# Shaping a nanobody against UPF0102 protein FJ311_13250

The surface this nanobody covers combines a leucine-rich helix, a neighbouring strand and nearby loops, with arginines scattered among the hydrophobic side chains. It belongs to UPF0102 protein FJ311_13250 from Rhodospirillales.

Target sequence: MSGRAAELVALLLLTLKGYRVLARRFSIGAGTGAGEVDVIARRGHTLAFVEVKSRPDLNTAAESIRPDQRRRIARAADAFVAKRPGLRDCQVRFDAILVAPGRWPRHVPNAWRADE

Starting nanobody: QVQLVESGGGLVQAGGSLRLSCAASGYTFDDYIVGWFRQAPGKEREGVAAMSGGSGITLYADSVKGRFTISRDKGKNTVYLQMDSLKPEDTATYYCAAPDLAGTLLEYKHWGQGTQVTVSS

Folding the sequences together gives this model.
């Protein structure tokens, strides 16, 4: 499954769950990997920064997000909120969406905390 | 200007089937995600099924998976929701909606007027 297809599945899932998607493939540093996140979405007072992981199946323990990727997502989250004062009342959440061919995607809210 | 018109609702007994249609004008489905939503009296609107216009990727709410099927007719710019094995809990006004895929923002901005589905026990 291509990265574009997995992202689209994640967008569909989030919209079905009532999220408003604010950004896709948000990055800082012009794609240098300094900070990036696959999807940014809001529902009520929750602001979710979502990493989409494409897997051969959904039963693997590898659904955890690696520490270096967590740092990149956290930097992207800080930059996104810094420029958008209306989001400062939102509770920031870091999520994962796991996608596998032929399987229902799995949304993992609060997959990690920014200080982990 | 995008316009969406739902049709195909009605009264049906539990276990029955209905097919809803969403006819679109003023846009091309290729880049849009089209969704079906429903709202029962006293309840919040919920997402039922969605598909990408270009890739044909589909997704369903857990409550309808295996019973409902979203599809499209590429030549008619129309999206369908086939609803089988209907239950009284499926009673709601059904809406189709299309997001405006502008840059970094995705939200459902284009909605139809809705079509009523009533499932009697």

Every structure and binding change described here is a computer prediction, not a laboratory observation. Each design edits the current lead, the best design so far, and its edits carry forward only if it ranks higher. Numbering runs sequentially along each chain rather than following an antibody scheme. Residues belong to the binder unless marked as the target's, and CDR1, CDR2 and CDR3 are the binder's variable loops.

## Design 1: L59->Y/G103->K/L106->M

Problem: The starting nanobody cannot be placed reliably on the target, so its contacts are unknown. What happens with a tyrosine in CDR2, plus a lysine and a methionine in CDR3?

Solution: The design ranks lower. Its placement is also uncertain, leaving no contacts to explain the result.

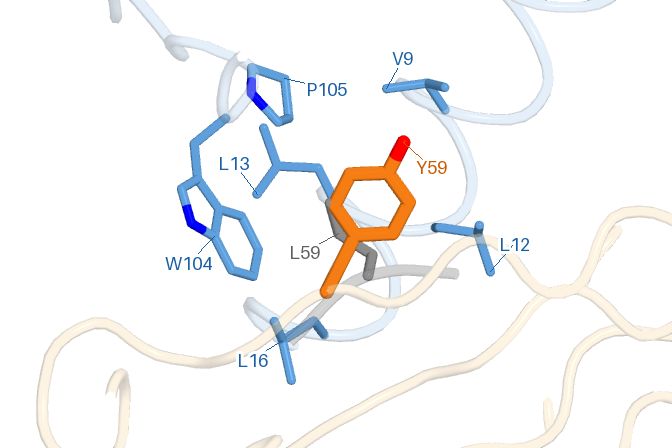
L59->Y near target L12, L13, L16 and W104, with the old side chain gray, the new one orange and target residues blue. Dashes in these pictures mark polar contacts in a single prediction; a bond that most other predictions lack is treated as absent in the text.

## Design 2: A50->Y

Problem: A50, in CDR2, likewise has no known partner. How does a large aromatic side chain compare with its methyl group?

Solution: This is a predicted loss, and the start remains the current lead. Without a dependable pose, the cause stays open.

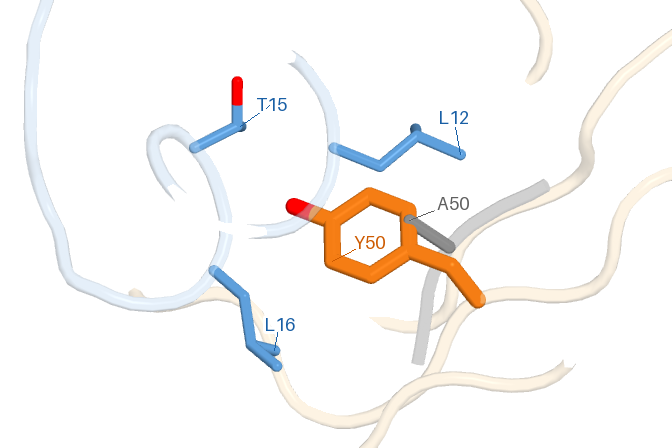
A50->Y with target L12, T15 and L16.

## Design 3: G53->F/Y108->E/K109->E

Problem: G53 in CDR2 and Y108 and K109 in CDR3 have no assignable contacts. What follows from a phenylalanine and two glutamates?

Solution: The design ranks higher and becomes the current lead. E109 rests against target R20, while F53 and E108 find no consistent partner. A more negative CDR3 plausibly suits this arginine-bearing strand, although this comparison cannot separate the three edits.

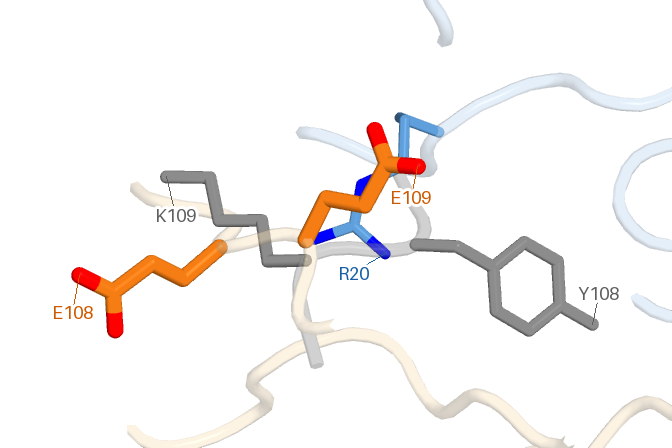
Y108->E/K109->E beside target R20, with the old binder overlaid on the new pose.

## Design 4: E108->Y

Problem: E108 makes no lasting contact in the current lead. Does restoring its original tyrosine matter?

Solution: Yes, it brings a predicted loss. Y108 only grazes target R20, and the salt bridge from D31 to target R4 disappears. This reversal isolates the glutamate as useful, perhaps because opposite charges attract even without steady contact.

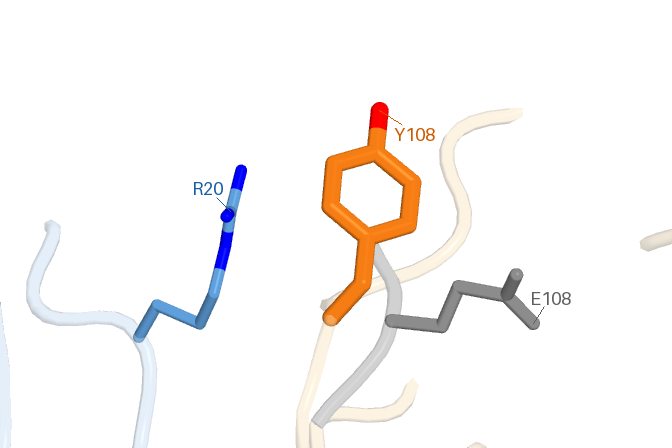
E108->Y next to target R20.

## Design 5: G35->V

Problem: G35, in CDR1, has no side chain and no regular contact with the target. What does a valine do here?

Solution: It gives a predicted gain and joins the current lead. V35 packs against target T15, probably filling space beside the helix that glycine leaves empty. That apparently outweighs losing the D31 salt bridge to target R4 and the A50 contact with target L16.

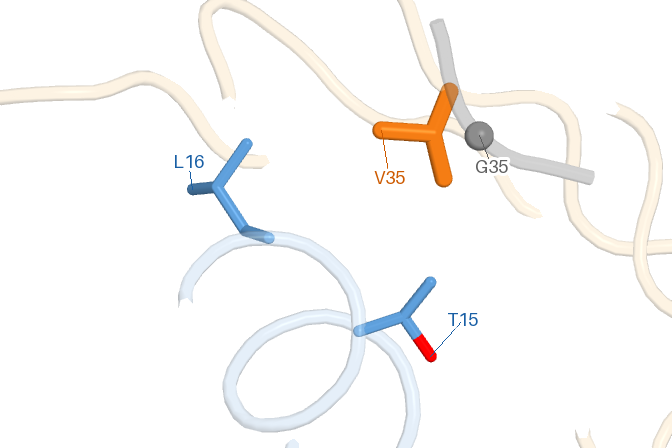
G35->V with target T15 and L16.

## Design 6: S52->F/L59->W/L101->I

Problem: In CDR2, S52 brushes target L8 and L12, and L59 lies against target L12, L13, W104 and P105. In CDR3, the L101 backbone hydrogen-bonds to target R24. How do two aromatics and an isoleucine fare?

Solution: The design ranks far lower and no longer has a reliable pose. The rings may crowd the helix, but no single edit can be blamed.

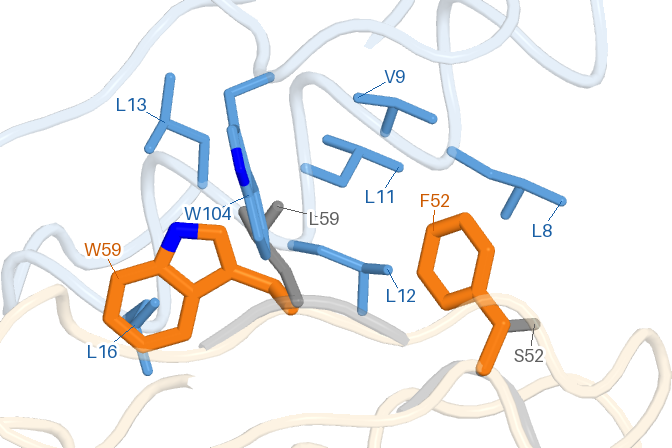
S52->F/L59->W overlaid on the earlier design's pose, near target L8, L12, L16 and W104.

## Design 7: F53->G

Problem: F53 has no persistent partner on the target. What happens when it returns to glycine?

Solution: A predicted loss follows, so F53 stays. G53 has no steady partner either, so contacts do not explain the difference. One possibility is that glycine makes CDR2 too flexible.

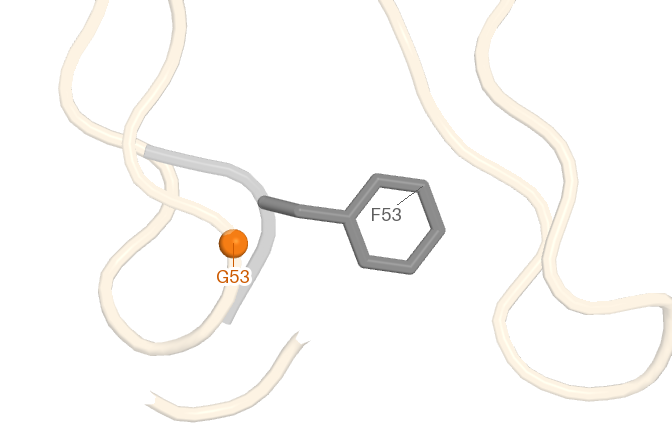
F53->G, with no target residue close enough to draw.

## Design 8: F29->S/P99->L

Problem: F29 in CDR1 makes no stable target contact, and P99 in CDR3 just reaches target T15. What is the effect of serine and leucine, respectively?

Solution: The predicted gain is large, and both edits enter the current lead. L99 packs against target V21, while S29 remains unengaged. Elsewhere, D31 regains its salt bridge to target R4, A50 again touches target L16, and framework G47 forms a backbone-to-backbone hydrogen bond with that same leucine. Replacing proline may free the backbone while extending a hydrophobic side chain to the strand, but neither edit is tested alone.

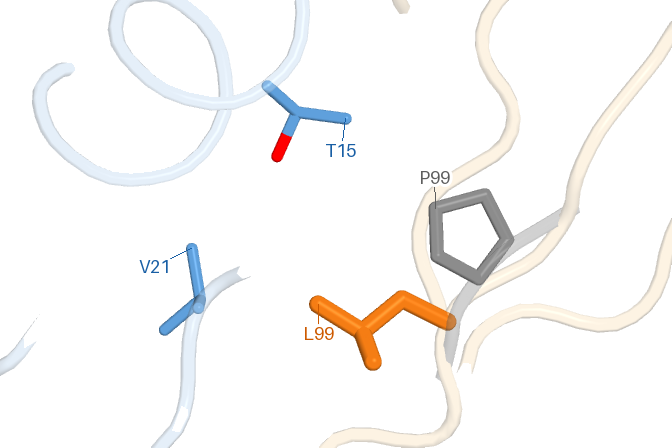
P99->L with target T15 and V21.

## Design 9: L106->R

Problem: L106, in CDR3, covers target V21, L22 and R24, and its backbone hydrogen-bonds to that of target L22. How does arginine compare?

Solution: It ranks lower. R106 keeps the backbone bond but loses the packing. S52, L101 and T104 also lose contact with target L8, L11 and F26, respectively. A positive charge probably sits poorly among hydrophobic residues and beside target R24.

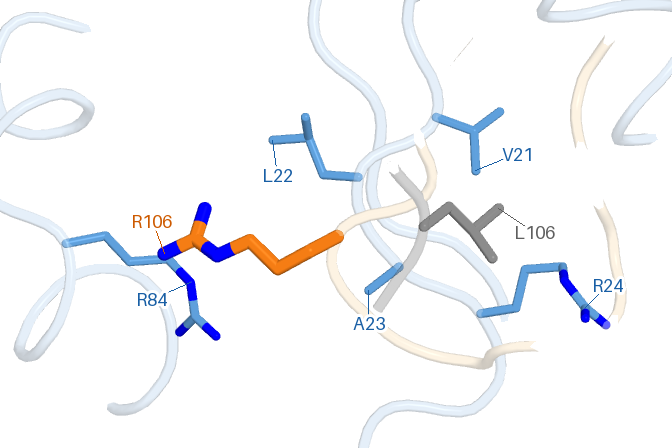
L106->R among target V21, L22, R24 and R84.

## Design 10: L59->R

Problem: L59 now nestles against target L12, L13, L16 and P105. What does a longer, charged side chain do there?

Solution: The result is a predicted loss. R59 touches just target V9 and L12, suggesting that leucine fits this oily patch better. The E107 backbone gains a hydrogen bond to target R20, but E108 loses its packing and salt bridge there, and F37 leaves target T15.

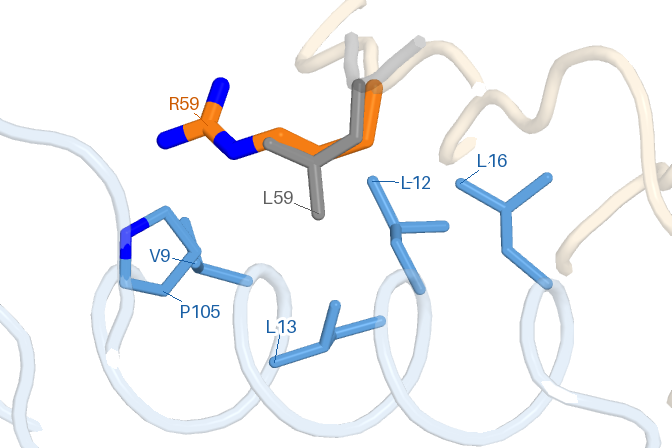
L59->R with target V9, L12, L13, L16 and P105.

## Design 11: I57->Y

Problem: I57, in CDR2, contacts A5, L8 and L12 along the target helix. How does tyrosine fare on that face?

Solution: The design ranks lower. Y57 meets target V9 and L12, and I33 shifts from target L11 to target T15. The D31 salt bridge and G47 backbone bond both vanish, so the ring may be nudging the binder out of position.

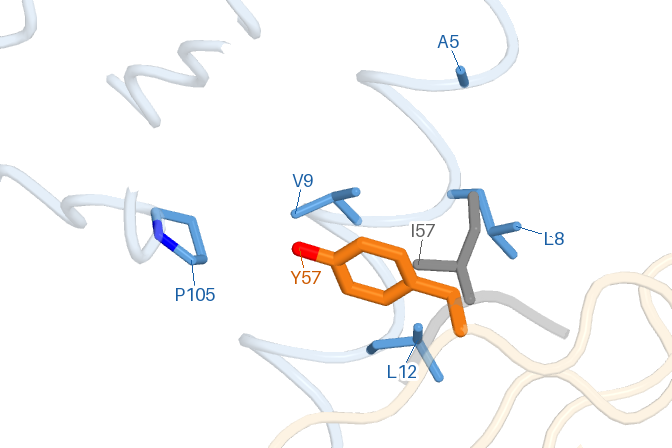
I57->Y near target A5, L8, V9 and L12.

## Design 12: L105->I

Problem: L105, in CDR3, skims target L22, A23, F26, F80 and R84. Does moving its branch point make a difference?

Solution: The ranking is essentially unchanged, so L105 stays. I105 settles against target F26, but this loosely engaged position seems to accept either shape.

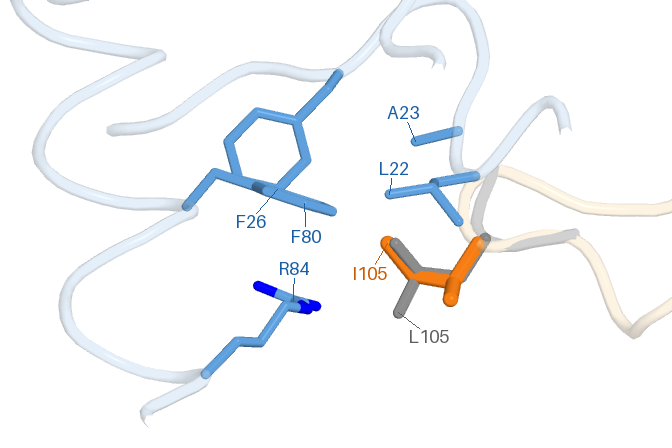
L105->I among target L22, A23, F26, F80 and R84.

## Design 13: L101->Y

Problem: L101 touches target L11 and hydrogen-bonds through its backbone to target R24. What does an aromatic ring change?

Solution: The design ranks about level and is not kept. Y101 preserves both interactions and adds packing with target L8 and R24. I33 gains target T15, while A50 loses target L16 and S52 loses target L8. These changes may cancel out.

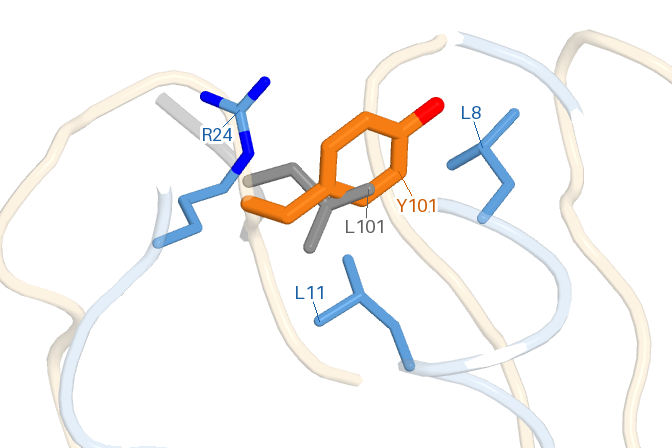
L101->Y with target L8, L11 and R24.

## Design 14: I57->Y/L59->Y/L106->Y

Problem: I57 and L59 cover the helix around target L12, while L106 lies on target V21, L22 and R24. What if all three become tyrosine?

Solution: Together they give a predicted loss. Y106 adds contact with target A23 and a hydrogen bond to target R24, and other residues gain some packing. However, Y57 loses target A5, and Y59 trades target L13 and L16 for target W104. F37, G47 and A50 also lose helix contacts. A poorer fit on the helix may outweigh the additions.

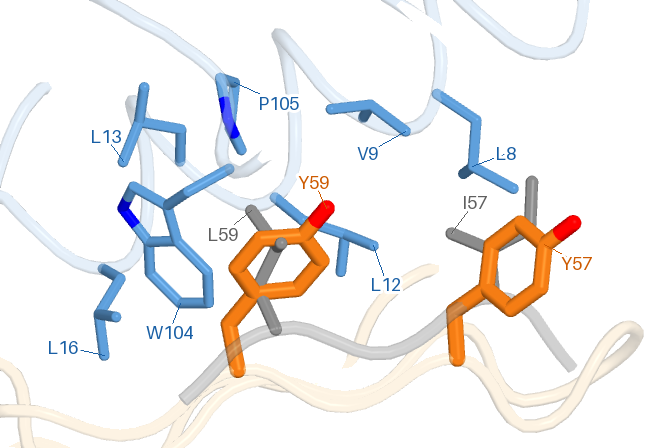
I57->Y/L59->Y near target L8, L12, L13, L16, W104 and P105.

## Design 15: S55->H

Problem: S55, in CDR2, makes only glancing contact with target L8. What comes of the larger histidine?

Solution: There is no clear predicted change, and S55 remains. H55 leans on target L8 and L105 reaches target F26, but these contacts may be too peripheral to matter.

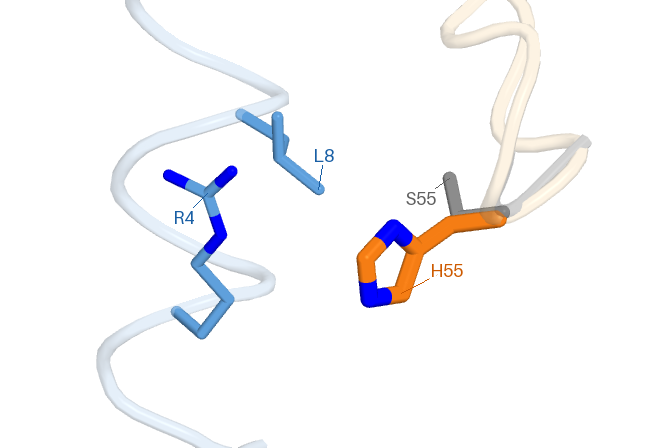
S55->H beside target R4 and L8.

## Design 16: I33->V

Problem: I33, in CDR1, sits against target L11 and L12. What happens with one carbon fewer?

Solution: The design roughly ties with the current lead, which stands. V33 retains only target L12, and V35 and F37 lose target T15. The contacts do not explain the tie, though the position appears to tolerate a smaller hydrophobic residue.

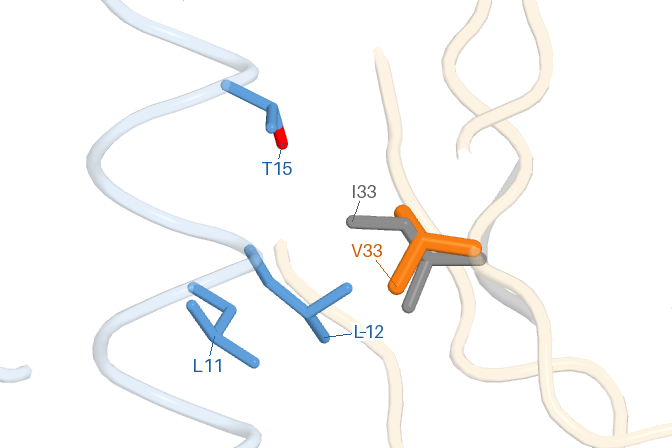
I33->V with target L11, L12 and T15.

## Design 17: S55->G/L106->F/E108->D

Problem: S55 grazes target L8, L106 covers target V21, L22 and R24, and E108 both packs against target R20 and forms a salt bridge with it. How do glycine, phenylalanine and a shorter acid compare?

Solution: The combination ranks lower. G55 has no steady contact, and D108 keeps the salt bridge without the packing. F106 adds target A23, and I57 and L101 gain contacts, while T104 loses target F26. The shorter acid, bulkier ring or looser loop could each contribute.

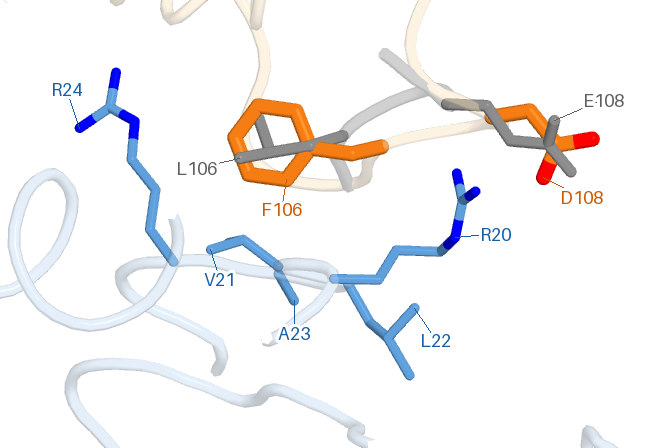
L106->F/E108->D along target R20, V21, L22, A23 and R24.

## Design 18: D31->A

Problem: D31, in CDR1, forms a salt bridge with target R4. What does removing its charge do?

Solution: The ranking hardly moves, and D31 is retained. A31 has no lasting contact. The bridge may be worth little because water competes for both charged groups.

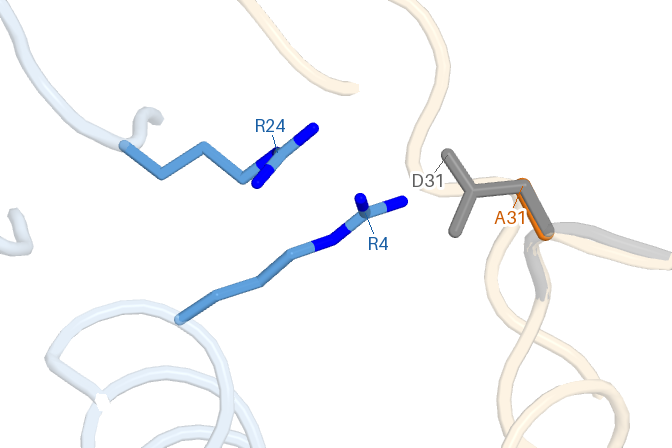
D31->A with target R4 and R24.

## Design 19: I33->L/L101->I

Problem: I33 touches target L11 and L12, while L101 touches target L11 and hydrogen-bonds to target R24. What if isoleucine and leucine trade places?

Solution: The predicted effect is neutral, leaving the current lead in place. Both positions keep their contacts, which suggests that either branching pattern fits. Elsewhere, L105 gains target F26 and G47 loses its bond to target L16.

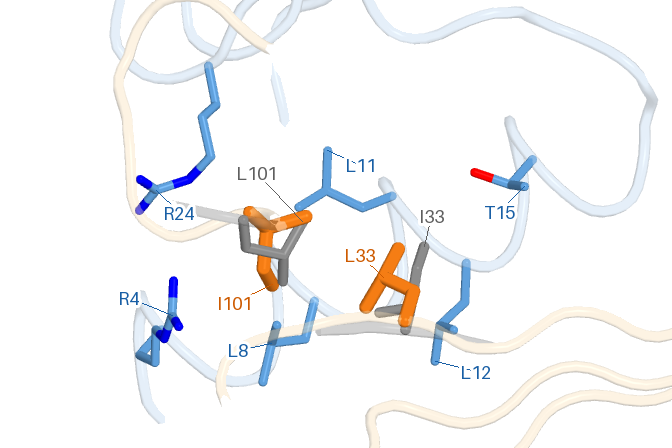
I33->L/L101->I near target L8, L11, L12 and R24.

## The resulting nanobody

The best design overall is design 8, which carries F29->S/G35->V/G53->F/P99->L/Y108->E/K109->E. It ranks far higher than the start, and its interface is predicted with confidence.

Final sequence: QVQLVESGGGLVQAGGSLRLSCAASGYTSDDYIVVWFRQAPGKEREGVAAMSFGSGITLYADSVKGRFTISRDKGKNTVYLQMDSLKPEDTATYYCAALDLAGTLLEEEHWGQGTQVTVSS

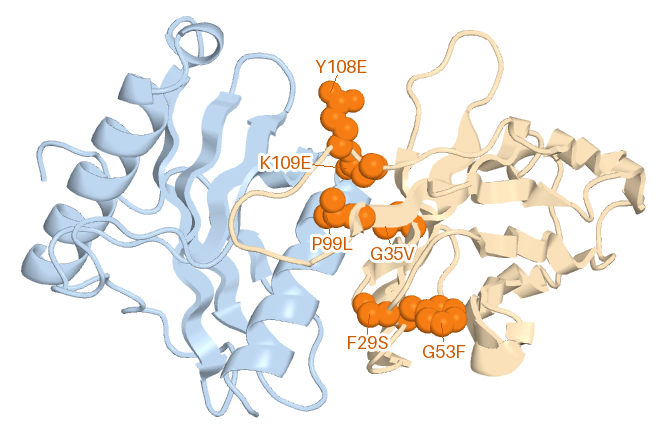
The whole final complex, with the target pale blue, the binder pale orange and side chains that differ from the start as orange spheres.

## What this target wants from a binder

The predictions favor compact hydrophobic side chains over the target helix, around its L8, L11, L12, T15 and L16. I33, V35, A50, I57, L59 and L101 supply them, supported by S52, framework F37 and the G47 backbone. Valine ranks above glycine at binder position 35, while positions 33 and 101 accept several hydrophobic shapes.

Along the strand, the favored design places L99 and L106 against target V21, pairs the T104 and L106 backbones with those of target R24 and L22, and presents E108 to target R20. That glutamate ranks above tyrosine, whereas the D31 salt bridge appears dispensable. Phenylalanine is preferred to glycine at binder position 53 despite lacking a steady contact.

The predictions argue against arginine at binder positions 59 and 106, and against tyrosine at 57 or, in the starting design, at 50. Aromatics at 52, 59 and 106 appear only in combinations, all ranking lower, so they warrant caution. Extra contacts alone do not ensure a predicted gain: the favored binder fits helix and strand together, with aliphatic side chains at the centre and negative charge beside target R20.